The surface covered by the binder had two characters. One part was the outer face of a small group of strands, with polar and acidic residues set among hydrophobic ones. The other was a groove between helices, lined mostly by greasy side chains. Both belong to a PqqD-family chaperone for lasso peptide biosynthesis, from an unclassified Alteromonas; the sequence may be only one domain of it. Proteins of this family typically recognize the leader segment of a precursor peptide. The binder was an antibody Fv, a heavy-chain and a light-chain variable domain, and residues are numbered sequentially along each chain shown. All structures and binding outcomes here were computed, and none should be read as a laboratory finding.

Target sequence: MQAPIGKTSLITKNQDIVDASIDGETVMMSLENGEYYGLDPIASMIWDSLHTPLTVDGLIDTLMSEYEVSPETCLKDVLAFLESLRQHNLISVEA

Starting binder, heavy chain and light chain: VH: QVQLQQSGAELARPGASVKLSCKATGYTSDFYSIQWVKQRPGQGMEWIGAISTLFGTARYTQKFKGKATLTADKSSSTAFMQLRSLASEDSAVYYCARFDLLFPRPGTFYWGQGTTLTVSS VL: QAVVTQESALTTSPGETVTLTCRSSTGAIREFQFLNWVQEKPDHLFTGLIGGTKYRSPGVPARFSGSLIGDKAALTITGAQTEDEAIYFCALSINGGWVFGGGTKLTVL

Modelled complex:
Amino acid sequence: MQAPIGKTSLITKNQDIVDASIDGETVMMSLENGEYYGLDPIASMIWDSLHTPLTVDGLIDTLMSEYEVSPETCLKDVLAFLESLRQHNLISVEA
Amino acid sequence: QVQLQQSGAELARPGASVKLSCKATGYTSDFYSIQWVKQRPGQGMEWIGAISTLFGTARYTQKFKGKATLTADKSSSTAFMQLRSLASEDSAVYYCARFDLLFPRPGTFYWGQGTTLTVSS
Amino acid sequence: QAVVTQESALTTSPGETVTLTCRSSTGAIREFQFLNWVQEKPDHLFTGLIGGTKYRSPGVPARFSGSLIGDKAALTITGAQTEDEAIYFCALSINGGWVFGGGTKLTVL
């Protein structure tokens, strides 16, 4: 099984993803499986922040500068969302 | 296979508040947004706003700021819209619509059956 | 103050191809813009048909297709059927919010 994603994990977008952002929402396509995915504005912000590899802590810092959210909620939701991205093969995680 | 079940019809007096609910059953993603839409007889559809499961953040059309408050309870897969200071123009059918993040075929909504609100003087 | 404009009504016949259009007052509708084509049938039956400009929802018949025509989005029904008689709404994501058109009543005679 894959290791849990933690605060110091380095997150990288996988190479086979084509995406477009319009008005704060994102459509993504995996070239590997041909599936399309949509993201709402907050999820799009998470995805766009990963245009360069970023640790979870770095991502949280970025998101807390943009949203009124407690550090505890931000960490919990981000970790769960990143795990979902990993399960869809959209990101890679380095411990 | 997501099904949205909305709360039953409401009858209210001017000045009161009501809270409408929208419960998802069947397959449930952990990441979604719930849109709320107003439809009055002979009129089109008005988007009220949406709430995301990420951070519980709501956003609203300007017309409905101060009128509507959106909340969600992830543990019960239920979203809520509270309408305050009810007036006759608030009489309408209110729909919830669910947009699942990270699902194939982006941008598609799953619709609830609507809740009829009648505000009588 | 964005406005989404649709034909108010169209009439077609079984087997014919009909195209409904959707125009935004804010400019040309772009590929992959968040746009929904929604069918309203009697008894408040709302069905999402197309997400984005062209992505058919699971279970939607192949006769429904979405595209861009010039500055507008289009919903084309190739080989219309009597059960396609409905109201069709276009909803467009603009500045993080959704704006609905007035709906097109499609009659199939």
């Amino acid at each position: 099984m894959q290791a849990p994603i933690g605060k110091t994990s380095l997150i990288t977008k996988n190479q086979d993803i084509v995406d477009a952002s319009i008005d704060g929402e994102t459509v993504m396509m995996s070239l590997e499986n041909g599936e399309y995915y949509g993201l709402d504005p907050i999820a799009s912000m998470i995805w766009d922040s990963l245009h360069t590899p970023l640790t979870v802590d770095g991502l949280i810092d970025t998101l807390m500068s943009e949203y009124e959210v407690s550090p505890e909620t931000c960490l919990k939701d981000v970790l769960a969302f990143l795990e979902s991205l990993r399960q869809h093969n959209l990101i890679s995680v380095e411990a | 296979q997501v099904q949205l079940q909305q709360s039953g019809a409401e009858l209210a007096r001017p000045g009161a508040s009501v809270k409408l609910s929208c419960k998802a059953t069947g397959y449930t993603s952990d990441f979604y947004s719930i849109q709320w839409v107003k439809q009055r007889p002979g009129q089109g559809m008005e988007w009220i706003g949406a709430i995301s499961t990420l951070f519980g953040t709501a956003r609203y059309t300007q017309k409905f700021k101060g009128k509507a408050t959106l909340t969600a309870d992830k543990s019960s897969s239920t979203a809520f819209m509270q309408l305050r200071s009810l007036a006759s123009e608030d009489s309408a059918v209110y729909y919830c619509a669910r947009f699942d993040l990270l699902f194939p075929r982006p941008g598609t909504f799953y619709w609830g059956q609507g809740t009829t609100l009648t505000v009588s003087s | 103050q964005a406005v989404v404009t649709q034909e108010s009504a169209l009439t077609t016949s079984p087997g014919e191809t009909v195209t409904l259009t959707c125009r935004s007052s804010t400019g040309a509708i772009r590929e992959f813009q968040f746009l929904n084509w929604v069918q309203e049938k009697p008894d408040h039956l709302f069905t999402g048909l197309i997400g984005g400009t062209k992505y058919r929802s699971p279970g939607v018949p192949a006769r429904f297709s979405g595209s861009l025509i010039g500055d507008k989005a289009a919903l084309t029904i190739t080989g219309a059927q009597t059960e396609d008689e409905a109201i069709y709404f276009c909803a467009l994501s603009i500045n993080g919010g959704w704006v609905f058109g007035g709906g097109t009543k499609l009659t199939v005679l």

In the starting model, heavy-chain Phe55 sat in the helical groove among target Ile42, Leu63, Tyr67, Val69, Cys74, Asp77 and Val78. Heavy-chain Leu54 lay beside it on Ile42, Ala43, Ile46 and Phe81, and heavy-chain Leu102 filled a second pocket formed by Tyr37, Leu39, Phe81, Ser84, Leu85 and His88. Heavy-chain Lys74 formed a salt bridge with Asp77. The light chain covered the strands, with Phe32 on Val27, Phe34 on Glu25, Val27 and Gly38, and Ser93 hydrogen-bonded to Glu25. This design was the first incumbent.

The first round combined three heavy-chain substitutions: p.Ser52His, p.Asp100Asn and p.Pro104Phe. Ser52 had hydrogen-bonded to target Asp40, Asp100 had grazed Gly38, and Pro104 had brushed Glu35, Tyr36 and Tyr37. The variant's predicted affinity for the target decreased greatly, and the incumbent stayed. The model could not place the new side chains reliably, so no contacts explain the loss. Two of the three replacements were much bulkier, which may have crowded the interface.

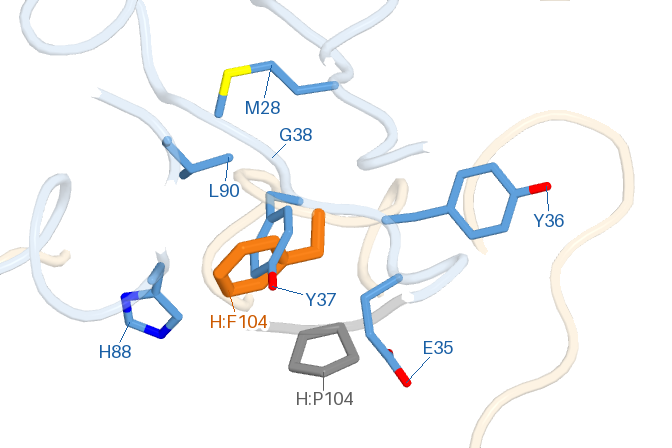
Heavy-chain p.Pro104Phe laid onto the earlier design's pose, with the old side chain in gray, the new one in orange and target residues including Glu35, Tyr36 and Tyr37 in blue. Each close-up shows one of several predicted models, with close polar atoms joined by dashes; the description keeps to bonds found in a majority of the models.

The next round made three heavy-chain substitutions: p.Phe31Leu, p.Leu101Val and p.Phe103Arg. Phe31 had rested on target Ala80, Phe81 and Ser84, Leu101 had lain against Asp40, and Phe103 had skimmed Tyr36, Tyr37 and Gly38. The predicted effect on the binder's hold was tighter, so all three were carried forward. Leu31 kept Ala80 and Phe81. Val101 stayed on Asp40, reached Phe81 and gained a backbone-to-backbone hydrogen bond with Asp40. Arg103 formed a salt bridge with Glu25, a pairing of opposite charges that may have helped, though the three effects cannot be separated.

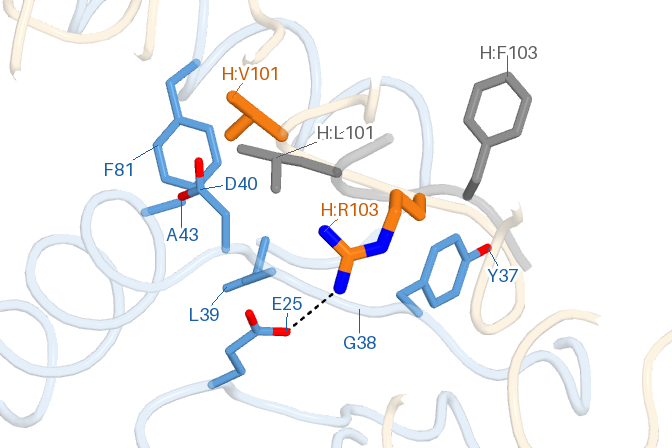
Heavy-chain p.Leu101Val and p.Phe103Arg, shown with target residues including Glu25, Gly38, Asp40 and Phe81.

Heavy-chain p.Phe55Tyr, p.Leu102Met and p.Arg105Leu were then tried together. Phe55 occupied the helical groove, Leu102 filled the pocket around target Leu39, Leu85 and Leu90, and Arg105 shared a backbone-to-backbone hydrogen bond with Tyr36. The combination appeared strongly detrimental to binding in the prediction, and the incumbent was kept. No dependable placement emerged for the new residues. Tyrosine's added hydroxyl may have suited the mostly hydrophobic groove poorly, but the other two substitutions could equally have contributed.

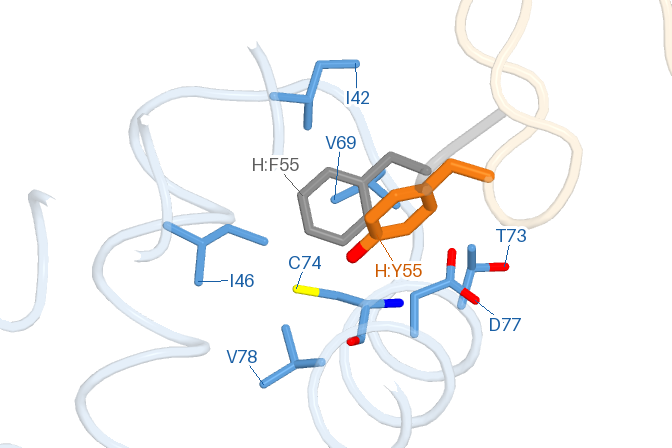
Heavy-chain p.Phe55Tyr laid onto the earlier design's pose, near target residues including Ile42, Val69, Cys74 and Val78.

The following round shortened two heavy-chain side chains, with p.Leu54Val and p.Leu102Val. Leu54 had covered target Ile42, Ala43, Ile46 and Asp77; Leu102 had touched Tyr37, Leu39, Ser84, Leu85, His88 and Leu90. The double variant's predicted affinity decreased greatly, and neither change was kept. Val54 retained only Ile42, while Val102 held Leu39 and Leu85 and touched Phe81. The smaller side chains probably left hydrophobic surface less well covered, although the round does not show which position mattered more.

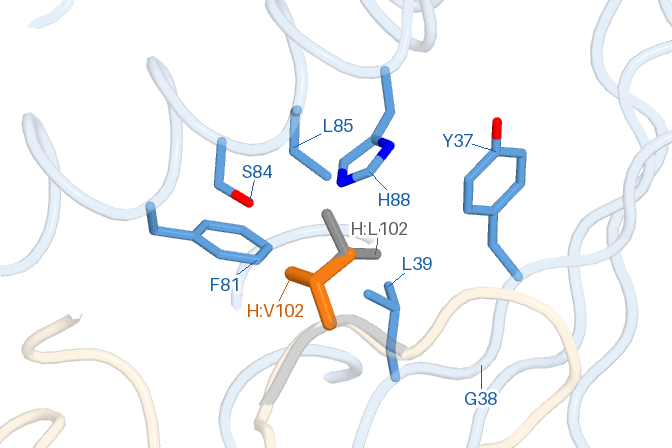
Heavy-chain p.Leu102Val in its pocket, with target residues including Leu39, Phe81, Ser84 and Leu85.

Two prolines in the third heavy-chain loop were replaced next, by p.Pro104Ser and p.Pro106Gly. Pro104 had leaned on target Tyr37, and Pro106 had made no steady contact. The predicted effect on the hold was tighter, and both substitutions joined the incumbent. Ser104 still met Tyr37, and Gly106 only skimmed Tyr36. Elsewhere, the side chain of heavy-chain Arg103 now hydrogen-bonded to the backbone of Leu39, heavy-chain Ser52 to Asp40, and light-chain Thr26 to Asp23, while heavy-chain Phe55 lost Ile46. Serine and glycine restrict a loop less than proline does, which may have let it settle better.

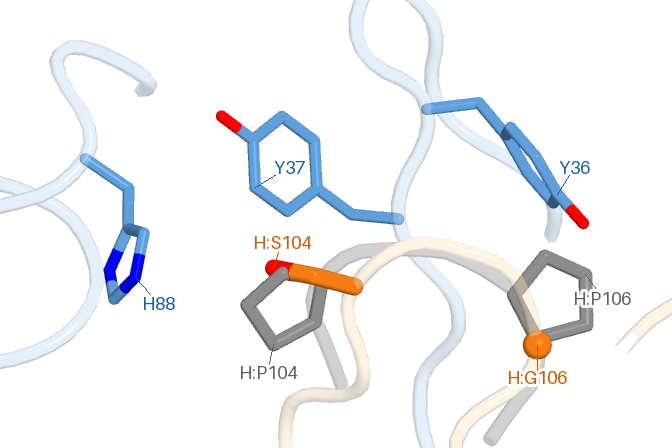
Heavy-chain p.Pro104Ser and p.Pro106Gly, shown beside target Tyr36, Tyr37 and His88.

Heavy-chain p.Leu102Arg was paired with light-chain p.Ser93Asn. Leu102 still filled the pocket bounded by target Tyr37, Leu39, Ser84, Leu85, His88 and Leu90, and Ser93 hydrogen-bonded to Glu25 and rested on it. Together the substitutions appeared highly detrimental to predicted binding, so the incumbent stood. Neither new residue was positioned with confidence. A charged arginine is a poor match for a pocket rich in leucine, which may account for part of the loss; the light-chain change was not tested separately.

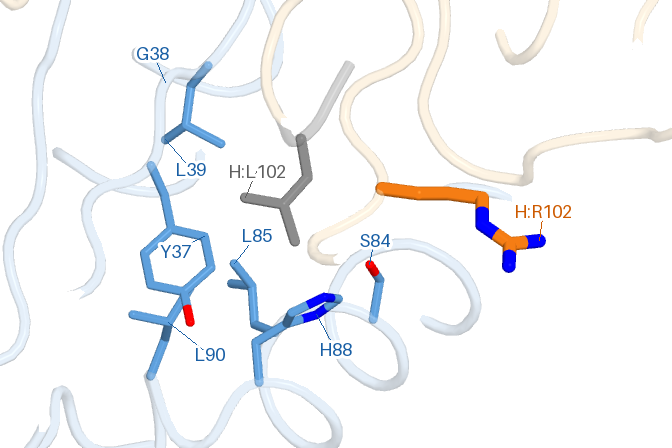
Heavy-chain p.Leu102Arg laid onto the earlier design's pose, among target residues including Leu39, Leu85, His88 and Leu90.

Another round brought back heavy-chain p.Phe55Tyr, now with light-chain p.Gly52Trp and p.Ser93Arg. Phe55 sat in its groove, Gly52 came close to target Tyr36, and Ser93 bonded to Glu25. The variant's affinity was predicted to decrease greatly, and nothing was adopted. Again the model gave no trustworthy position for the substituted residues. The tyrosine hydroxyl may again have been unwelcome in the groove, but two much larger light-chain residues arrived with it, so the cause remains open.

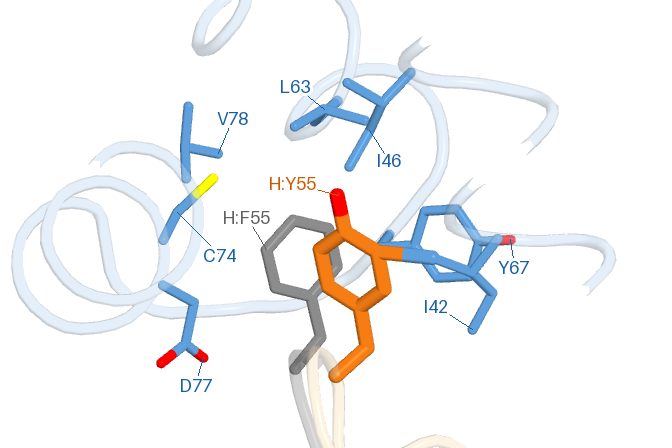
Heavy-chain p.Phe55Tyr in the helical groove, with target residues including Ile42, Leu63, Tyr67 and Val78.

Heavy-chain p.Arg59Ala and light-chain p.Arg30Gly each removed a long side chain. Arg59 had lain along target Pro41, and Arg30 had lightly touched Ile22. The predicted effect on the binder's hold was looser, by a plain margin, and the incumbent was retained. Neither Ala59 nor Gly30 made a steady contact with the target. Lost contact at the edges of the interface is the likely reason, with the two contributions unresolved.

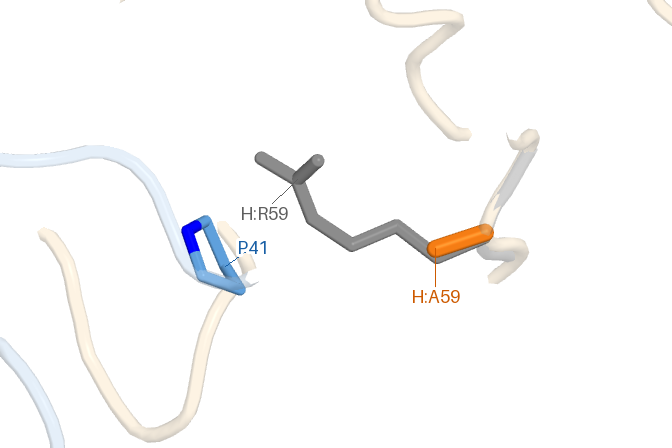
Heavy-chain p.Arg59Ala beside target Pro41.

One substitution was then made alone: heavy-chain p.Arg103Trp. Arg103 had held target Glu25 in a salt bridge, shared a backbone-to-backbone hydrogen bond with Gly38, rested on Gly38 and Leu39, and bonded through its side chain to the Leu39 backbone. The change appeared beneficial to predicted binding, and Trp103 was carried forward. It kept the backbone bond and the contact with Gly38 but lost the salt bridge and the Leu39 contacts. Light-chain Arg30 gained Ile22, while light-chain Phe34 lost Tyr37. This tally does not explain the gain; tryptophan's large aromatic surface may have been worth more than the lost polar links.

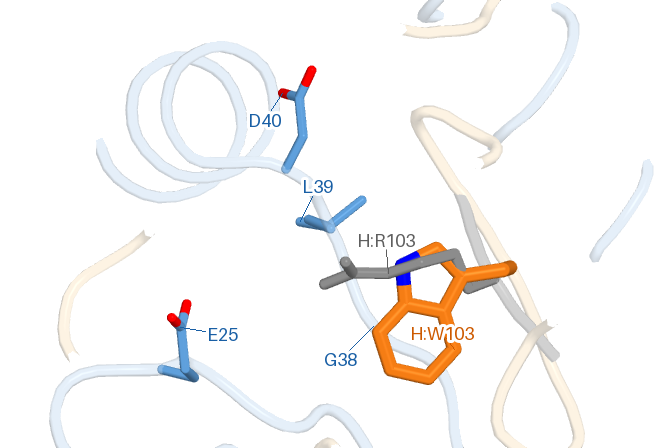
Heavy-chain p.Arg103Trp, shown with target Glu25, Gly38, Leu39 and Asp40.

Heavy-chain p.Ser33Thr and p.Leu54Phe were combined with light-chain p.Phe34Thr. Ser33 brushed target Asp40, Leu54 covered Ile42, Ala43, Ile46 and Asp77, and Phe34 lay across Glu25, Val27 and Gly38. The triple variant's predicted affinity decreased, and the incumbent held. Thr33 changed little, and Phe54 kept its neighbors and added Phe81. Thr34 hydrogen-bonded to Glu25 but gave up Val27 and Gly38, so reduced hydrophobic cover there may have contributed. Contacts from heavy-chain Thr57 to Ile42, heavy-chain Leu102 to His88 and light-chain Arg30 to Ile22 also disappeared.

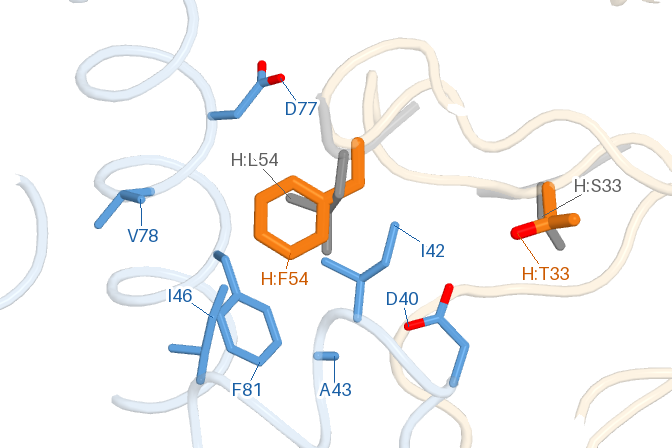
Heavy-chain p.Leu54Phe and p.Ser33Thr, with target residues including Asp40, Ile42, Ala43 and Phe81.

The next combination was heavy-chain p.Val101Leu with light-chain p.Phe32Gly and p.Ser93Tyr. Val101 touched target Asp40 and Phe81 and shared a backbone-to-backbone hydrogen bond with Asp40. Phe32 covered Val27, Met29 and Tyr36, and Ser93 bonded to Glu25. The predicted effect was a much looser hold, and all three substitutions were dropped. With no reliable placement, the new contacts cannot be judged. Glycine has no side chain to replace phenylalanine's cover, one possible factor among three.

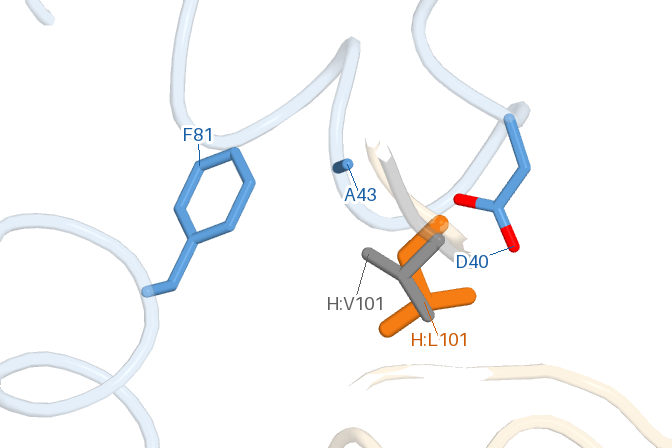
Heavy-chain p.Val101Leu near target Asp40, Ala43 and Phe81.

Light-chain p.Phe32Tyr came alone. Phe32 covered target Val27, Met29 and Tyr36. In the prediction the substitution appeared inconsequential for binding, and the incumbent kept its phenylalanine. Tyr32 retained Met29 and Tyr36 but lost Val27. Both residues offer an aromatic ring, which probably explains why so little changed.

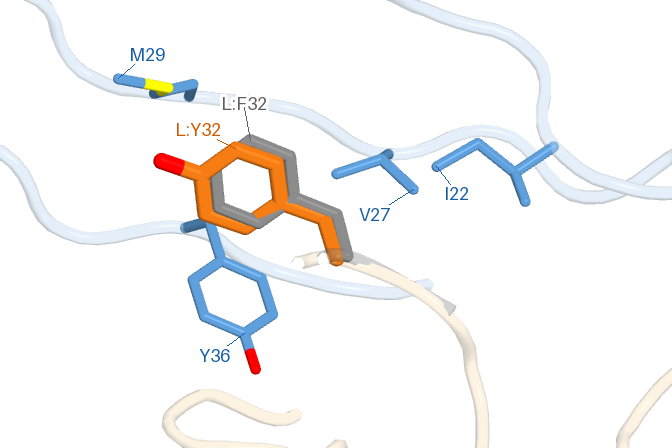
Light-chain p.Phe32Tyr, shown with target Ile22, Val27, Met29 and Tyr36.

Light-chain position 32 was changed again, to p.Phe32Asp, alongside heavy-chain p.Thr57Ser. Phe32 made the same three contacts as before, and Thr57 rested on target Ile42. The pair's predicted affinity decreased greatly, leaving the incumbent unchanged. Asp32 kept Val27 and Tyr36 but lost Met29, and Ser57 only grazed Ile42. Hydrogen bonds from heavy-chain Ser52 to Asp40, and from light-chain Thr26 and Gln33 to Asp23, also vanished. A negative charge in place of an aromatic ring probably suited this patch badly, though the serine may have added to the loss.

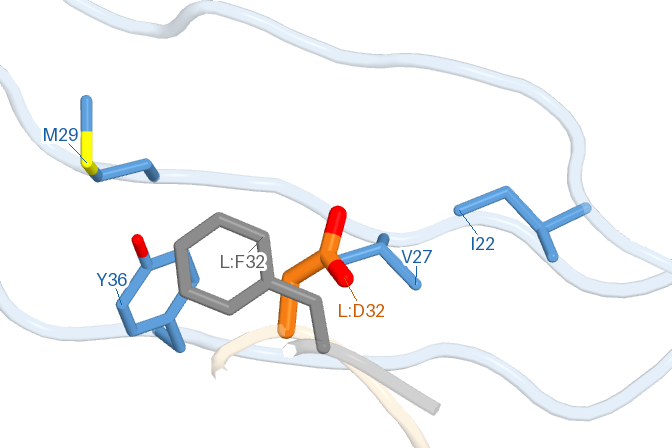
Light-chain p.Phe32Asp, shown with target Ile22, Val27, Met29 and Tyr36.

Light-chain p.Thr26Ser was the sole substitution in the following round. Thr26 hydrogen-bonded to target Asp23. The predicted effect on the hold was neither tighter nor looser, and threonine remained in the incumbent. Ser26 made the same hydrogen bond, consistent with both side chains carrying a hydroxyl.

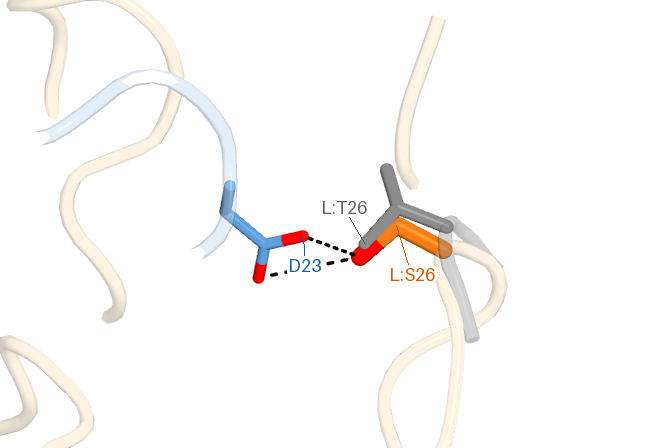
Light-chain p.Thr26Ser beside target Asp23.

Light-chain p.Phe34Ser and p.Tyr55Arg were tested together. Phe34 covered target Glu25, Val27 and Gly38, and Tyr55 lay on Tyr36. The pair appeared detrimental to predicted binding, and the incumbent was unchanged. Ser34 hydrogen-bonded to Glu25 without covering Val27 or Gly38, and Arg55 found no lasting contact. Heavy-chain Arg105 gained Glu35 and Tyr36, and light-chain Gln33 gained Ile22. Against that, light-chain Ser93 no longer rested on Glu25, and the backbone hydrogen bonds from light-chain Asn95 and Gly96 to Glu25 were gone. Loss of two aromatic side chains is a plausible cause.

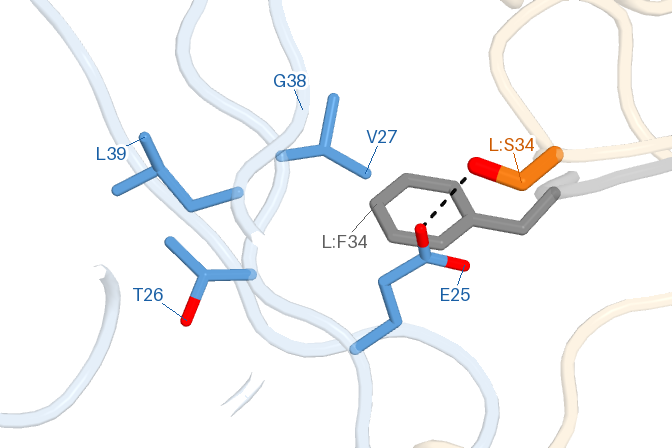
Light-chain p.Phe34Ser, with target residues including Glu25, Val27 and Gly38.

Heavy-chain p.Arg105Lys was next, by itself. Arg105 only skimmed target Glu35 and Tyr36. The variant's predicted affinity was maintained, and arginine stayed in place. Lys105 still grazed Tyr36 but no longer Glu35. The substitution preserved the positive charge at a position with little contact to lose.

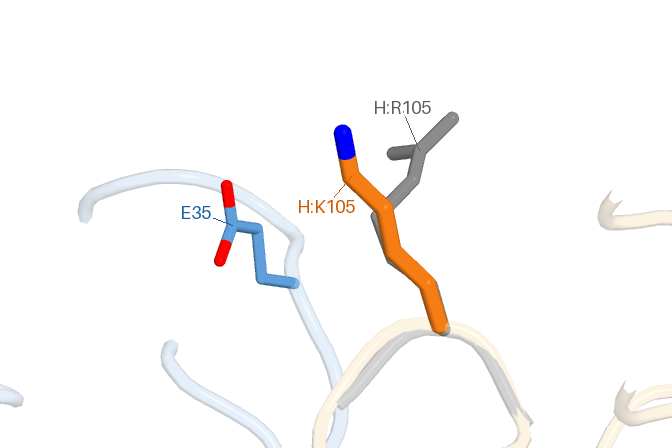
Heavy-chain p.Arg105Lys near target Glu35.

Heavy-chain p.Phe55Met tested the groove position alone. Phe55 touched target Ile42, Tyr67, Val69, Cys74, Asp77 and Val78, with a backbone hydrogen bond to Asp77. The predicted effect was a much looser hold, and phenylalanine was retained. Met55 kept the backbone bond and Tyr67 and met Leu63, but lost the other side-chain contacts. Heavy-chain Leu54 gained Phe81, while light-chain Thr26 lost its bond to Asp23. Methionine, though hydrophobic, lacks the aromatic ring and apparently could not replace its cover.

Heavy-chain p.Val101Met was also made alone. Val101 touched target Asp40 and Phe81 and shared its backbone bond with Asp40. The substitution appeared strongly detrimental to predicted binding, so valine stayed. Met101 kept both Asp40 interactions but lost Phe81. Heavy-chain Ser52 lost its hydrogen bond to Asp40, Leu54 its contact with Ala43, and Thr57 its contact with Ile42. The longer side chain may have disturbed its surroundings.

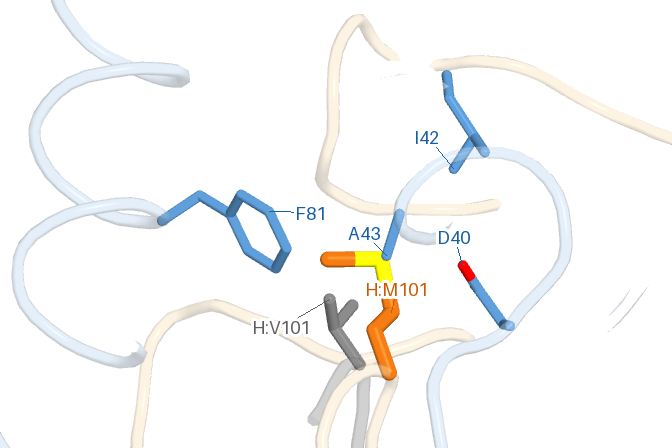
Heavy-chain p.Val101Met, shown with target Asp40, Ile42, Ala43 and Phe81.

The rounds ended with the incumbent from the p.Arg103Trp round as the overall best. Relative to the start, it carried heavy-chain p.Phe31Leu, p.Leu101Val, p.Phe103Trp, p.Pro104Ser and p.Pro106Gly, with the light chain unchanged. Its predicted binding was far better than that of the starting design, and its modelled interface was confident.

Final binder, heavy chain and light chain: VH: QVQLQQSGAELARPGASVKLSCKATGYTSDLYSIQWVKQRPGQGMEWIGAISTLFGTARYTQKFKGKATLTADKSSSTAFMQLRSLASEDSAVYYCARFDVLWSRGGTFYWGQGTTLTVSS VL: QAVVTQESALTTSPGETVTLTCRSSTGAIREFQFLNWVQEKPDHLFTGLIGGTKYRSPGVPARFSGSLIGDKAALTITGAQTEDEAIYFCALSINGGWVFGGGTKLTVL

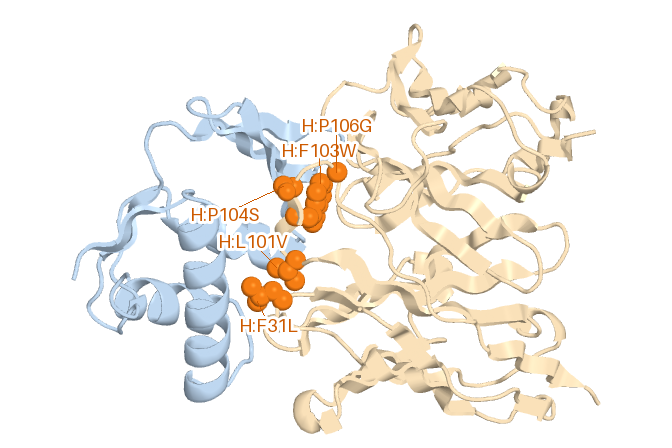
The whole final complex, with the target in pale blue, the binder in pale orange and the side chains that differ from the start as orange spheres.

For this target, the predictions favored a hydrophobic core contributed by the heavy chain. Position 55 called for phenylalanine: methionine alone cost a great deal, and tyrosine failed in both combinations that included it. Position 102 sat in a leucine-rich pocket where leucine was the best residue tried; methionine, valine and arginine all appeared in much weaker variants, though never alone. Leucine also remained the choice at position 54, with the same doubt about valine and phenylalanine. At position 101, compact valine was favored. Methionine alone was strongly unfavorable, and a return to leucine failed in company.

At heavy-chain position 103, tryptophan was favored over arginine in a direct comparison, despite the lost salt bridge with target Glu25. Serine and glycine at positions 104 and 106 were favored as a pair over two prolines. Heavy-chain Arg59 may be worth keeping for its contact with Pro41, but it was tested only alongside a light-chain change.

On the light chain, the predictions favored an aromatic residue at position 32, where phenylalanine and tyrosine were equivalent, and probably phenylalanine at position 34, where threonine and serine both accompanied losses. A small hydroxyl residue served equally well at position 26, opposite Asp23. Ser93, opposite Glu25, is prudent to leave alone, since every variant that changed it fell far behind, always with other substitutions present. Heavy-chain position 105 tolerated either arginine or lysine. Above all, the predictions advised against putting charge into the hydrophobic pockets or trimming the side chains that fill them.